Our starting design was an 88-residue helical minibinder, and its target was an ArsR-family transcriptional regulator from Terriglobus, possibly just one domain of it.

Here is the target: MRKPAAAEHLRQQCVPIFAALGDATRLSLMSKLGEEGEQSIQSLTQSTSVTRQAVTKHLHVLQRAGLVRCREQGRERHYGLAPNSLDSVRDYLEVIAQHWDETLLRLKAHAERK

And here is the starting binder: MSEYEREILEAAESKGIEEAIEKAEKIVERIREDEEAEEDFGGMIRRVVRRLRRSSGSSSSSNTALLLIIYIFSKFMELLEEEEEEEE

A model of the two together, with the target as the first chain:
């Protein structure tokens, strides 16, 4: 019987969101966009300890995950939260919560092996 | 409401997202060492999400709480993925 298969499927469905949001800098960018709204890469960079090039790379990861969108305004690119991006995060959390018992069984199996 | 749910919500009210993340990492470690909390983590997620849905305003702390919860879960799942990669 393959109980771990359900936990594996849950991880596969959530990986793009977790990959995008499992990084402290990308979480900080999402938070700033949610609090302050659409803004330039230069404005976002001021709130981080990394280069503008690194911020741009992080924003591309978030964009590929569907969490932010880019709009050109004059000579600058501006980024904001994609429509319903936080609703999507909430929906994935509910999926996780519904399947947690299966995920936990897999984690317990690993812990007992150690 | 468990102590961990309250701590997550309080972390979301930190002055900066970096402080909130540090608090979330400490919460992750405590939950992982607490077998009862680890078993109830799905319930904690559902209860916090339901509370945040009832807050229909544009609260920045509720958005931060959602992000912190997904960050906490991501750290749990990173350990599982690392163990699978090591089990060639």
């Amino acid at each position: 019987m393959r109980k771990p298969a359900a936990a594996e499927h849950l991880r596969q469905q959530c990986v793009p969101i977790f990959a995008a949001l499992g990084d402290a800098t990308r979480l900080s960018l999402m938070s700033k966009l949610g609090e302050e709204g659409e803004q330039s890469i230069q404005s976002l960079t001021q709130s981080t300890s990394v280069t503008r090039q690194a911020v741009t790379k992080h924003l591309h990861v978030l964009q590929r995950a569907g969490l932010v969108r880019c709009r050109e305004q004059g000579r600058e690119r501006h980024y904001g939260l994609a429509p319903n991006s936080l609703d999507s995060v909430r929906d994935y959390l509910e999926v996780i919560a519904q399947h947690w018992d299966e995920t936990l069984l897999r984690l317990k199996a690993h812990a007992e092996r150690k | 409401m468990s102590e961990y749910e309250r701590e997550i919500l309080e972390a979301a009210e930190s002055k900066g997202i970096e402080e909130a993340i540090e608090k979330a990492e400490k919460i992750v470690e405590r939950i992982r060492e607490d077998e009862e909390a680890e078993e109830d983590f799905g319930g904690m997620i559902r209860r916090v999400v339901r509370r945040l849905r009832r807050s229909s305003g544009s609260s920045s702390s509720s958005n931060t709480a959602l992000l912190l919860i997904i960050y906490i879960f991501s750290k749990f799942m990173e350990l599982l993925e690392e163990e699978e990669e090591e089990e060639e």

Nothing here was measured: every structure and binding outcome came from a model.

The binder's fourth helix lay along a largely greasy surface, with Leu67, Ile70, Tyr71 and Phe73 spread over target Phe18, Leu21, Leu27 and their neighbors. The third helix ran beside target Leu93 and Trp100, and the second reached target Ala24 and Ser28. At the rim, binder Arg53 paired with acidic target residues but also sat near target Arg90, a like charge.

At each step, a script made several binder mutations together on the best design so far, which we'll call the template.

## Step 1: Along helix 4

Predicted affinity for the target after S60K, I70T and F73Y improved, and this variant became the template. Lys60 lay against target Glu35 as the serine had, now offering an opposite charge. The smaller Thr70 kept target Phe18 and Leu21 but let go of Val89 and Leu93, while Tyr73 kept the phenylalanine's partners. Nearby, binder Ser74 gained a hydrogen bond to the backbone of target Phe18. We can't say which mutation mattered most.

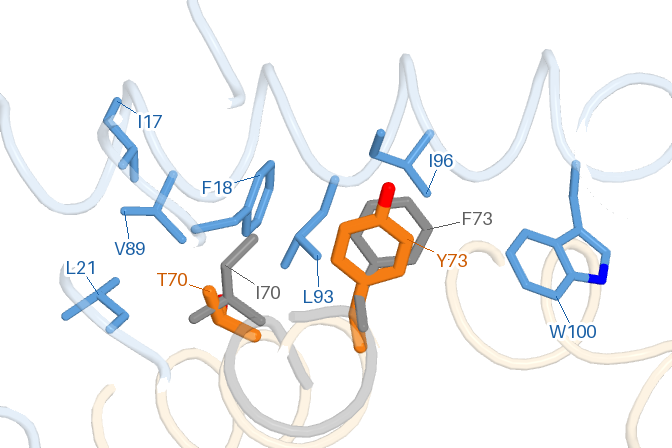
I70T and F73Y near target Phe18, Leu21 and Trp100, with old side chains in gray, new ones in orange and target residues in blue. Here and below, any dashes link polar atoms that lie close in one sampled model; the discussion ignores those that don't recur across predictions.

## Step 2: Positions 21, 49 and 75

Next came I21V, V49I and K75P. The binder's modelled hold was about the same, so the template stayed. Val21 only grazed target Ala24 and Leu27, Ile49 kept the valine's partners, and Pro75 gave up the lysine's hydrogen bond to the backbone of target Gly22. Binder Met77 shifted from target Trp100 toward Phe18, which may have offset those losses.

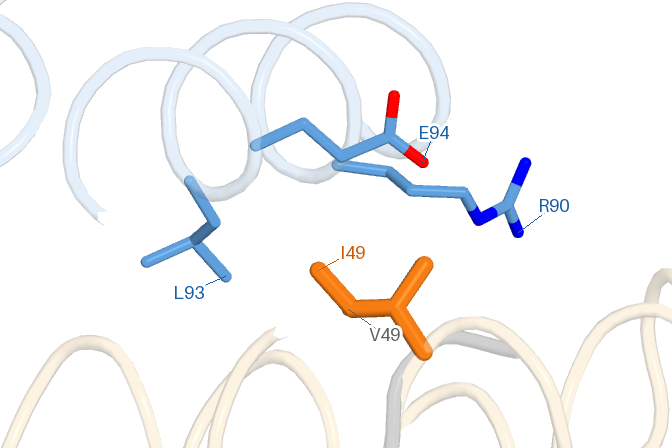
V49I beside target Arg90, Leu93 and Glu94.

## Step 3: Around the target's Trp100

In the E39R, F41M and F76P variant, the predicted bond with the target was weaker than in the template. Arg39 still touched target Leu104 and Met41 still touched Trp100, but Pro76 left Trp100 for Leu107. Removing two aromatic rings beside that tryptophan probably cost packing, and proline, which lacks a backbone amide hydrogen, may have strained helix 4.

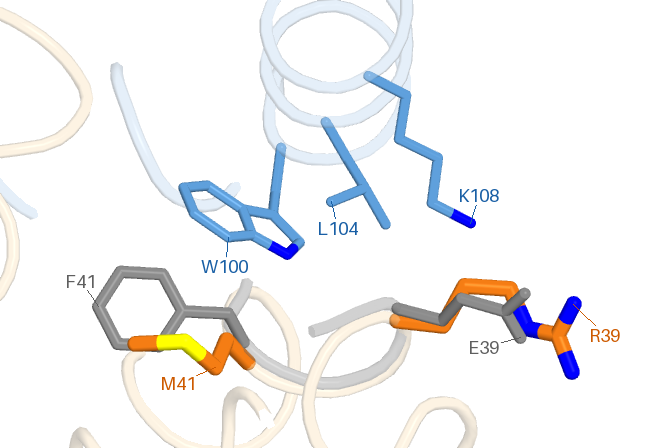
E39R and F41M near target Trp100, Leu104 and Lys108.

## Step 4: Positions 46, 63, 64 and 82

Predicted affinity went up with R46G, N63F, T64Q and E82K, and all four were carried forward. Where Asn63 had reached only target Leu86, Phe63 also covered Met30, Gly34 and Leu81. A ring filling that hydrophobic patch is a plausible source of the gain, though it wasn't tested alone. Gly46 gave up target Ala97, Gln64 brushed the surface, and Lys82 stayed clear. Binder Arg50 also found a hydrogen bond to the backbone of target Glu94.

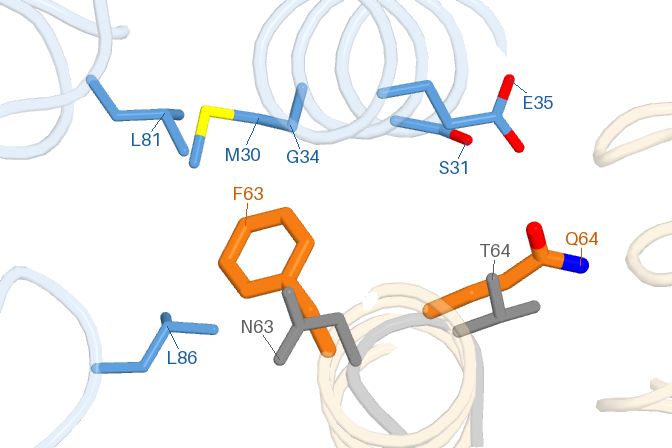
N63F and T64Q near target Met30, Gly34, Glu35, Leu81 and Leu86.

## Step 5: Positions 22, 38 and 74

After E22R, E38T and S74A, computed affinity improved, giving us a new template. The contacts don't really explain why. Arg22 was off the interface, Thr38 kept the backbone hydrogen bond to target Trp100, and Ala74 stayed against target Phe18 while losing the serine's hydrogen bond. Alanine favors helices and suits a greasy neighbor, which may have helped.

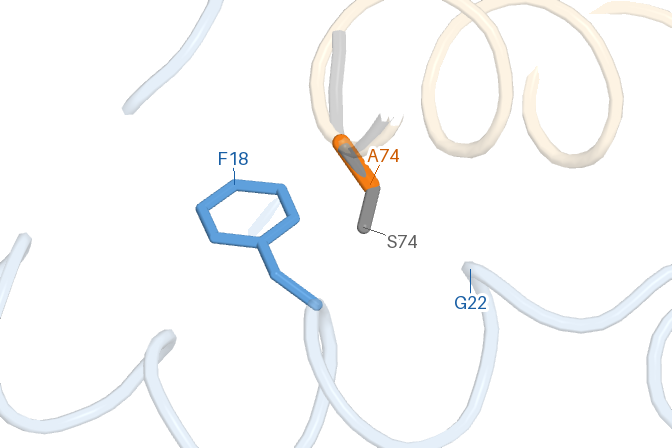
S74A beside target Phe18 and Gly22.

## Step 6: Three aromatic positions

The mutations were F41E, Y71L and Y73A, and the predicted hold was far looser. The model could no longer place the binder reliably, so we have only the old contacts to go on. Phe41 had rested on target Trp100, and Tyr71 on target Gly22, Asp23 and Leu27. Tyr73 had by now settled among target Phe18, Leu93 and Ile96, hydrogen bonding to Tyr92. Losing all three rings probably stripped out much of the interface's core.

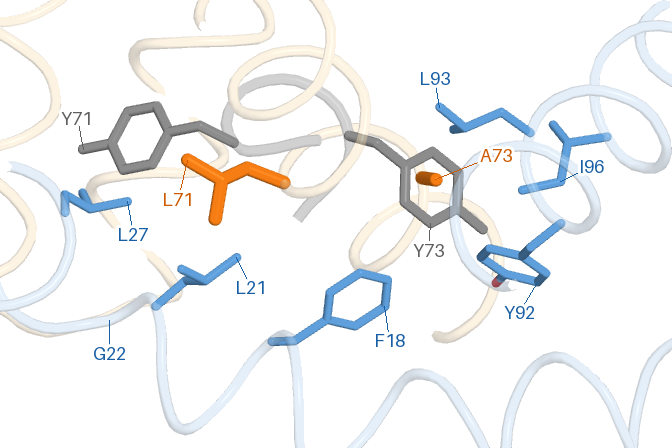
Y73A and Y71L with target Phe18, Gly22, Leu27, Tyr92 and Ile96.

## Step 7: Positions 17, 45 and 64

With I17P, I45V and Q64T, the modelled bond was weaker than the template's. Each new side chain reached less far. Pro17 lost target Ser31, Val45 lost target Ile96, and Thr64 lacked the hydrogen bonds that Gln64 had been making to both the side chain and backbone of target Ser31. Small losses at several sites seem to have added up.

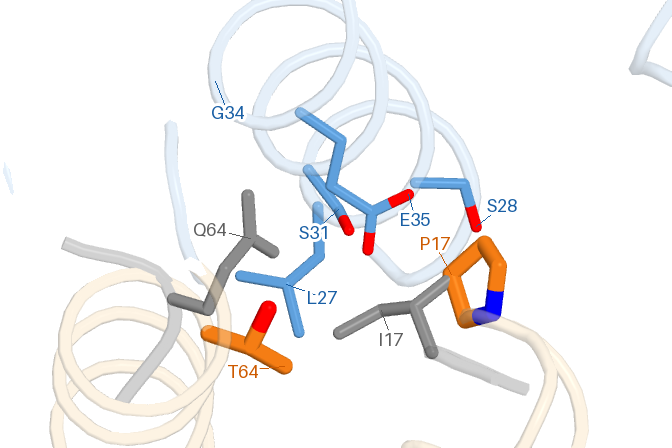
I17P and Q64T near target Ser28, Ser31 and Glu35.

## Step 8: Positions 41, 63, 67 and 80

Predicted affinity for the F41A, F63E, L67Y and L80I variant went down sharply. Glu63 kept only target Leu86 from the phenylalanine's patch, putting a charge on a greasy surface. Tyr67 no longer reached target Leu21, Ile80 lost target Trp100, and Ala41 offered that tryptophan just a methyl group. Hydrophobic packing thinned at both ends of the interface, which probably explains the drop.

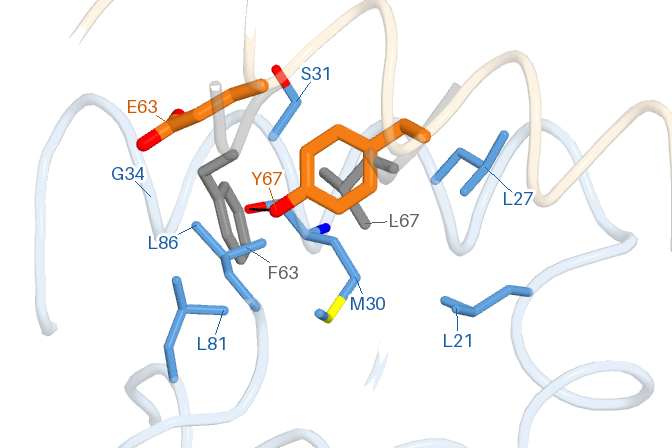
L67Y and F63E among target Leu21, Leu27, Met30, Leu81 and Leu86.

## Step 9: Positions 42, 53, 71 and 87

Modelled affinity after G42Y, R53S, Y71K and E87N was greatly reduced, and no dependable binding arrangement emerged. Gly42 had sat close to target Ile96, Ala97 and Trp100, perhaps leaving no room for a ring. Lysine took away Tyr71's flat face from the target's Gly22 and Asp23. Those are likelier causes than losing Arg53's salt bridge to target Glu94 or changing Glu87, which had no lasting partner.

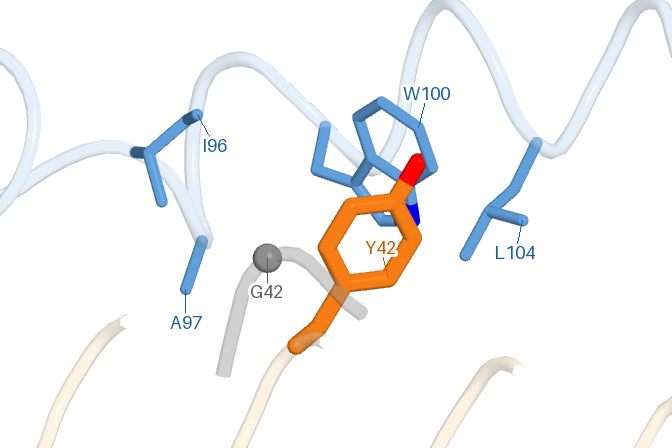
G42Y laid onto the template's pose, beside target Ile96, Ala97 and Trp100.

## Step 10: Positions 53, 73 and 84

Then came R53M, Y73F and E84R. The computed hold was not appreciably tighter or looser, and the template remained. Phe73 lost the hydrogen bond to target Tyr92 but kept its other contacts and added Trp100, suggesting that the ring mattered more than the hydroxyl. Met53 lay against target Arg90, removing both a repulsion and a salt bridge, while Arg84 met target Leu107 and His110.

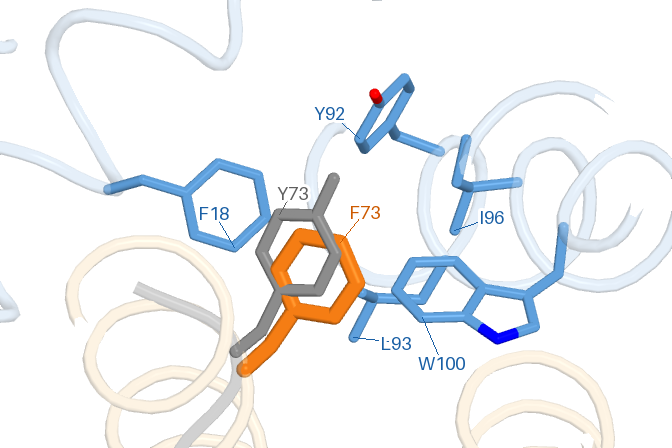
Y73F among target Phe18, Tyr92, Leu93, Ile96 and Trp100.

## Step 11: Positions 39, 53 and 71

In the E39Y, R53M and Y71E variant, the predicted bond was far weaker than in the template, and the binder's position became uncertain. R53M had just been tolerated in other company, so suspicion falls on the other two. Glu39 had lain against target Leu104 at the edge. Glutamate at 71 would both remove a central ring and bring a negative charge near target Asp23, making it the likelier cause.

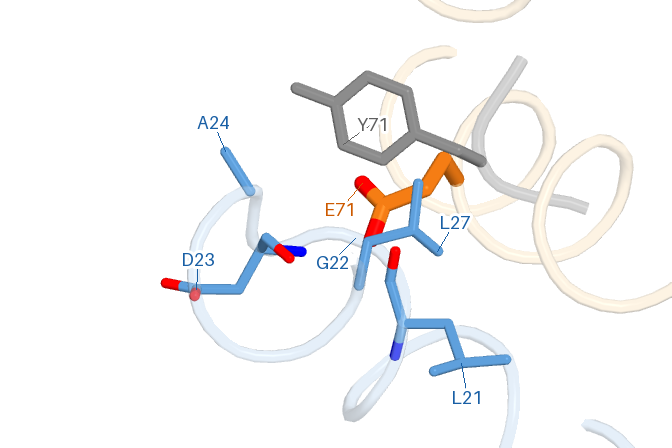
Y71E laid onto the template's pose, beside target Gly22, Asp23 and Leu27.

## Step 12: Positions 38, 63 and 73

Computed affinity for T38L, F63Y and Y73W fell steeply, conservative as those ring swaps look. Leu38 added target Leu104 and Leu107, Tyr63 hydrogen bonded to the backbone of target Met30, and Trp73 exchanged target Tyr92 for Trp100. But binder Arg50 and Gln64 lost their hydrogen bonds to the target's backbone. The extra bulk may have nudged the helices out of place, though the contacts hardly account for so large a fall.

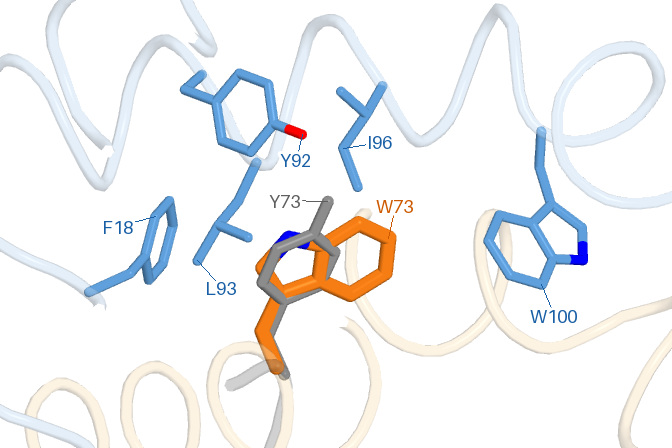
Y73W among target Phe18, Tyr92, Leu93, Ile96 and Trp100.

## Step 13: Positions 13, 53 and 62

Predicted affinity after E13L, R53A and S62K improved, and this became the template. Neither Leu13 nor Lys62 made lasting contact with the target. Ala53 gave up the salt bridge to target Glu94 but removed the like charge beside Arg90, and binder Tyr73 regained target Trp100. Relief of repulsion may have contributed, yet methionine had removed that charge too without a net gain, so the cause remains open.

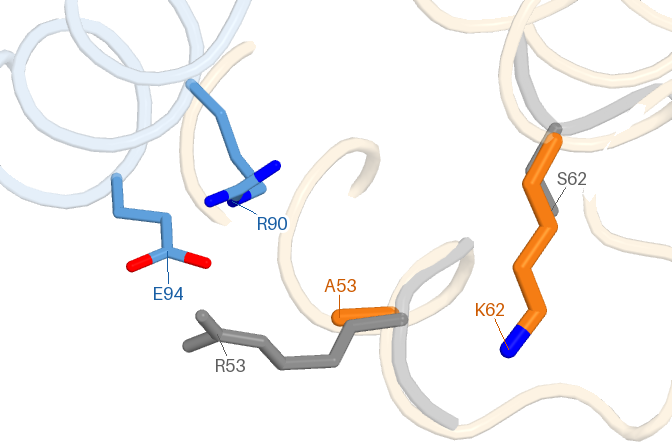
R53A and S62K, with target Arg90 and Glu94.

## Step 14: Positions 63, 76, 78 and 88

This step brought F63I, F76I, E78D and E88D, and the modelled hold was much looser. Ile63 fell short of target Leu81, and Ile76 lost target Trp100. The shorter aspartates at 78 and 88 no longer reached target Gly22 and Lys114, respectively. Branched isoleucine apparently could not cover what a flat ring had, though the acidic swaps may share the cost.

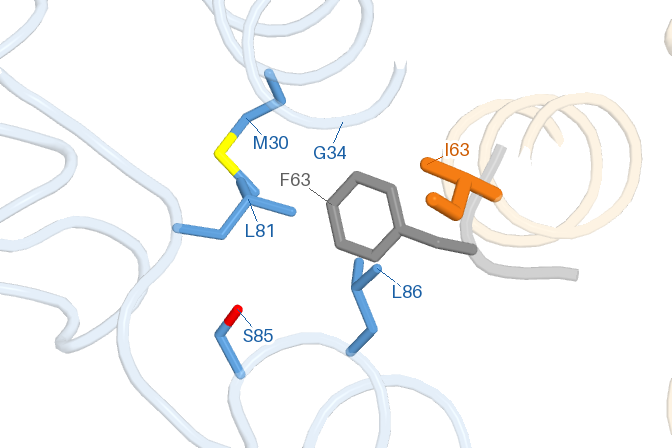
F63I near target Gly34, Leu81 and Leu86.

## Step 15: Positions 66, 71, 78 and 88

With L66A, Y71K, E78S and E88D, the predicted bond was far weaker than the template's, and the model found no trustworthy fit. Leu66 had covered target Leu86 and Arg90, while Glu78 and Glu88 had made only peripheral contacts. Notice the pattern: leucine, lysine or glutamate at binder position 71 had always accompanied this collapse. That points strongly to the tyrosine, although it was never changed alone.

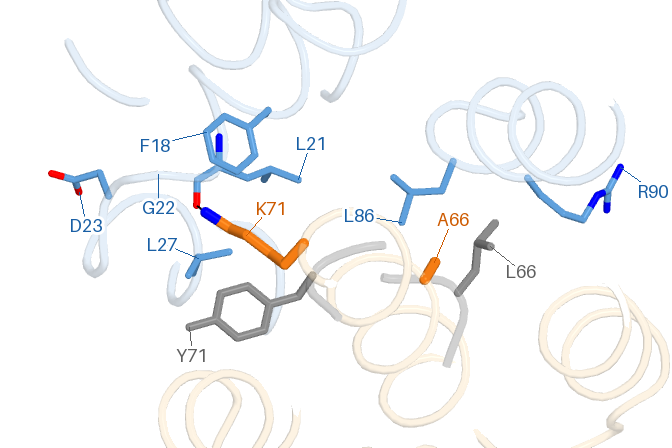
Y71K and L66A with target Gly22, Asp23, Leu27, Leu86 and Arg90.

## Step 16: Positions 45, 49, 78 and 81

Predicted affinity went down for I45L, V49I, E78K and E81A. Leu45 lost the isoleucine's contacts with target Leu93 and Ile96, Ile49 kept only Leu93, and Ala81 drew away from target Leu107. Lys78 gained a hydrogen bond to the backbone of target Gly22, but not a net advantage. Since V49I had been tolerated earlier, the changed branching at 45 looks the more likely problem.

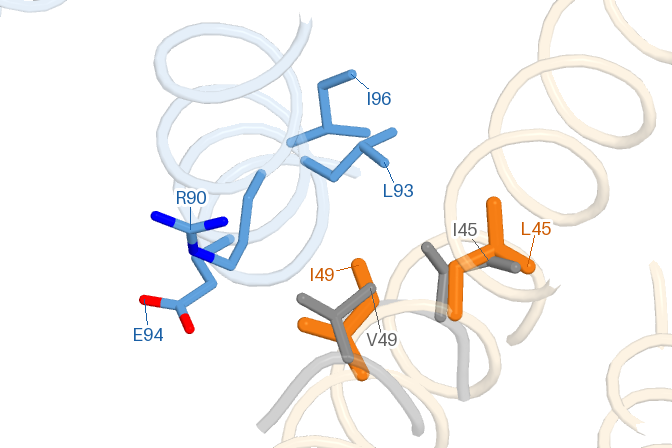
V49I and I45L beside target Leu93, Glu94 and Ile96.

## Step 17: Positions 42, 53 and 74

After G42W, A53K and A74L, computed affinity was greatly reduced. Each mutation added contact: Trp42 with target Ile96 and Trp100, Lys53 through a salt bridge to Glu94, and Leu74 with Leu21. Yet binder Thr38 and Phe41 both lost their hold on target Trp100. Large side chains in tight spaces probably wedged the surfaces apart, in keeping with the earlier tyrosine at 42.

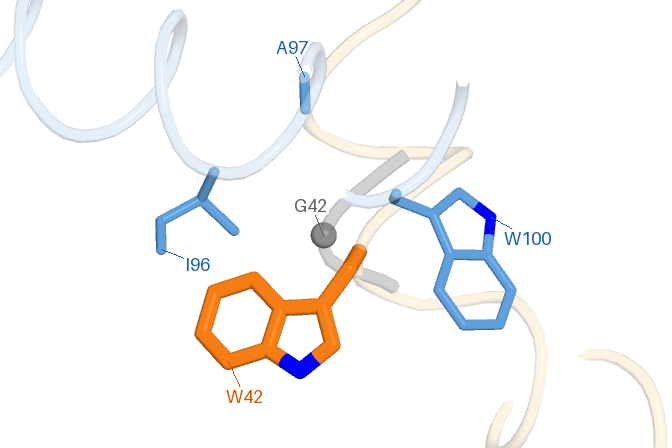
G42W against target Ile96, Ala97 and Trp100.

## Step 18: Positions 39, 53 and 63

The mutations here were E39Q, A53D and F63I. The predicted hold was looser, so the template stood. Asp53 formed a salt bridge with target Arg90, but Gln39 lost the backbone hydrogen bond to target Trp100, and Ile63 kept only target Leu86. Once more, a new charge pair did not appear to make up for losses elsewhere.

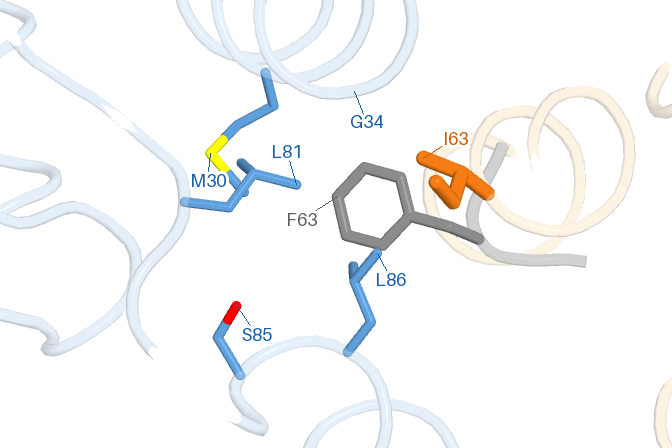
F63I with target Met30, Gly34, Leu81 and Leu86.

## What this target wants

The best design came from step 13 and also carried the mutations of steps 1, 4 and 5. Its predicted binding was far better than the starting design's, with a confidently modelled interface.

Here is its sequence: MSEYEREILEAALSKGIEEAIRKAEKIVERIREDEEATEDFGGMIGRVVRRLARSSGSSKSKFQALLLITYIYAKFMELLEKEEEEEE

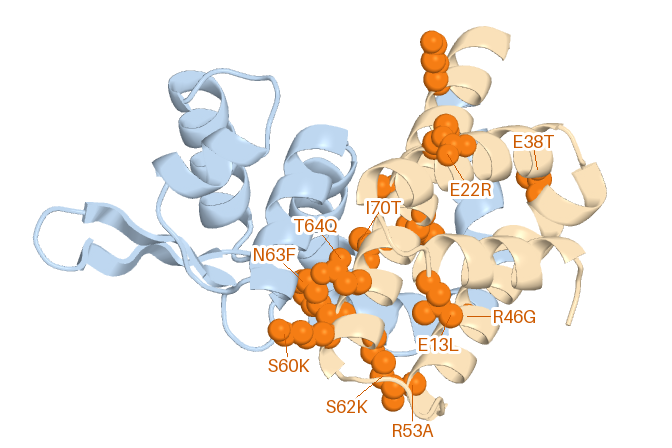
The final complex, with the target in pale blue, the binder in pale orange and side chains that differ from the start as orange spheres.

So what do the predictions favor? Remembering that mutations always came in groups, they favor a helix 4 anchored by aromatic rings. That means Tyr71 over target Gly22, Asp23 and Leu27, phenylalanine at 63 against target Leu81 and Leu86, and tyrosine or phenylalanine at 73 between target Phe18 and Ile96. Binder Leu66 and Leu67 fill in between. Binder Phe41, Phe76 and Leu80 enclose target Trp100, and Ile45 fits against target Leu93 and Ile96.

They also favor small residues at binder positions 42 and 74, where the surfaces come close, and Gln64 and Arg50 to hydrogen bond with target Ser31 and Glu94. Position 53 did well as alanine, with no need for a salt bridge.

They argue against replacing Tyr71, putting charges on the hydrophobic patches, and making the rings at 63 and 73 either smaller or larger. And they warn against adding bulk just to gain contacts, because against this target the new ones often came at the expense of those already there.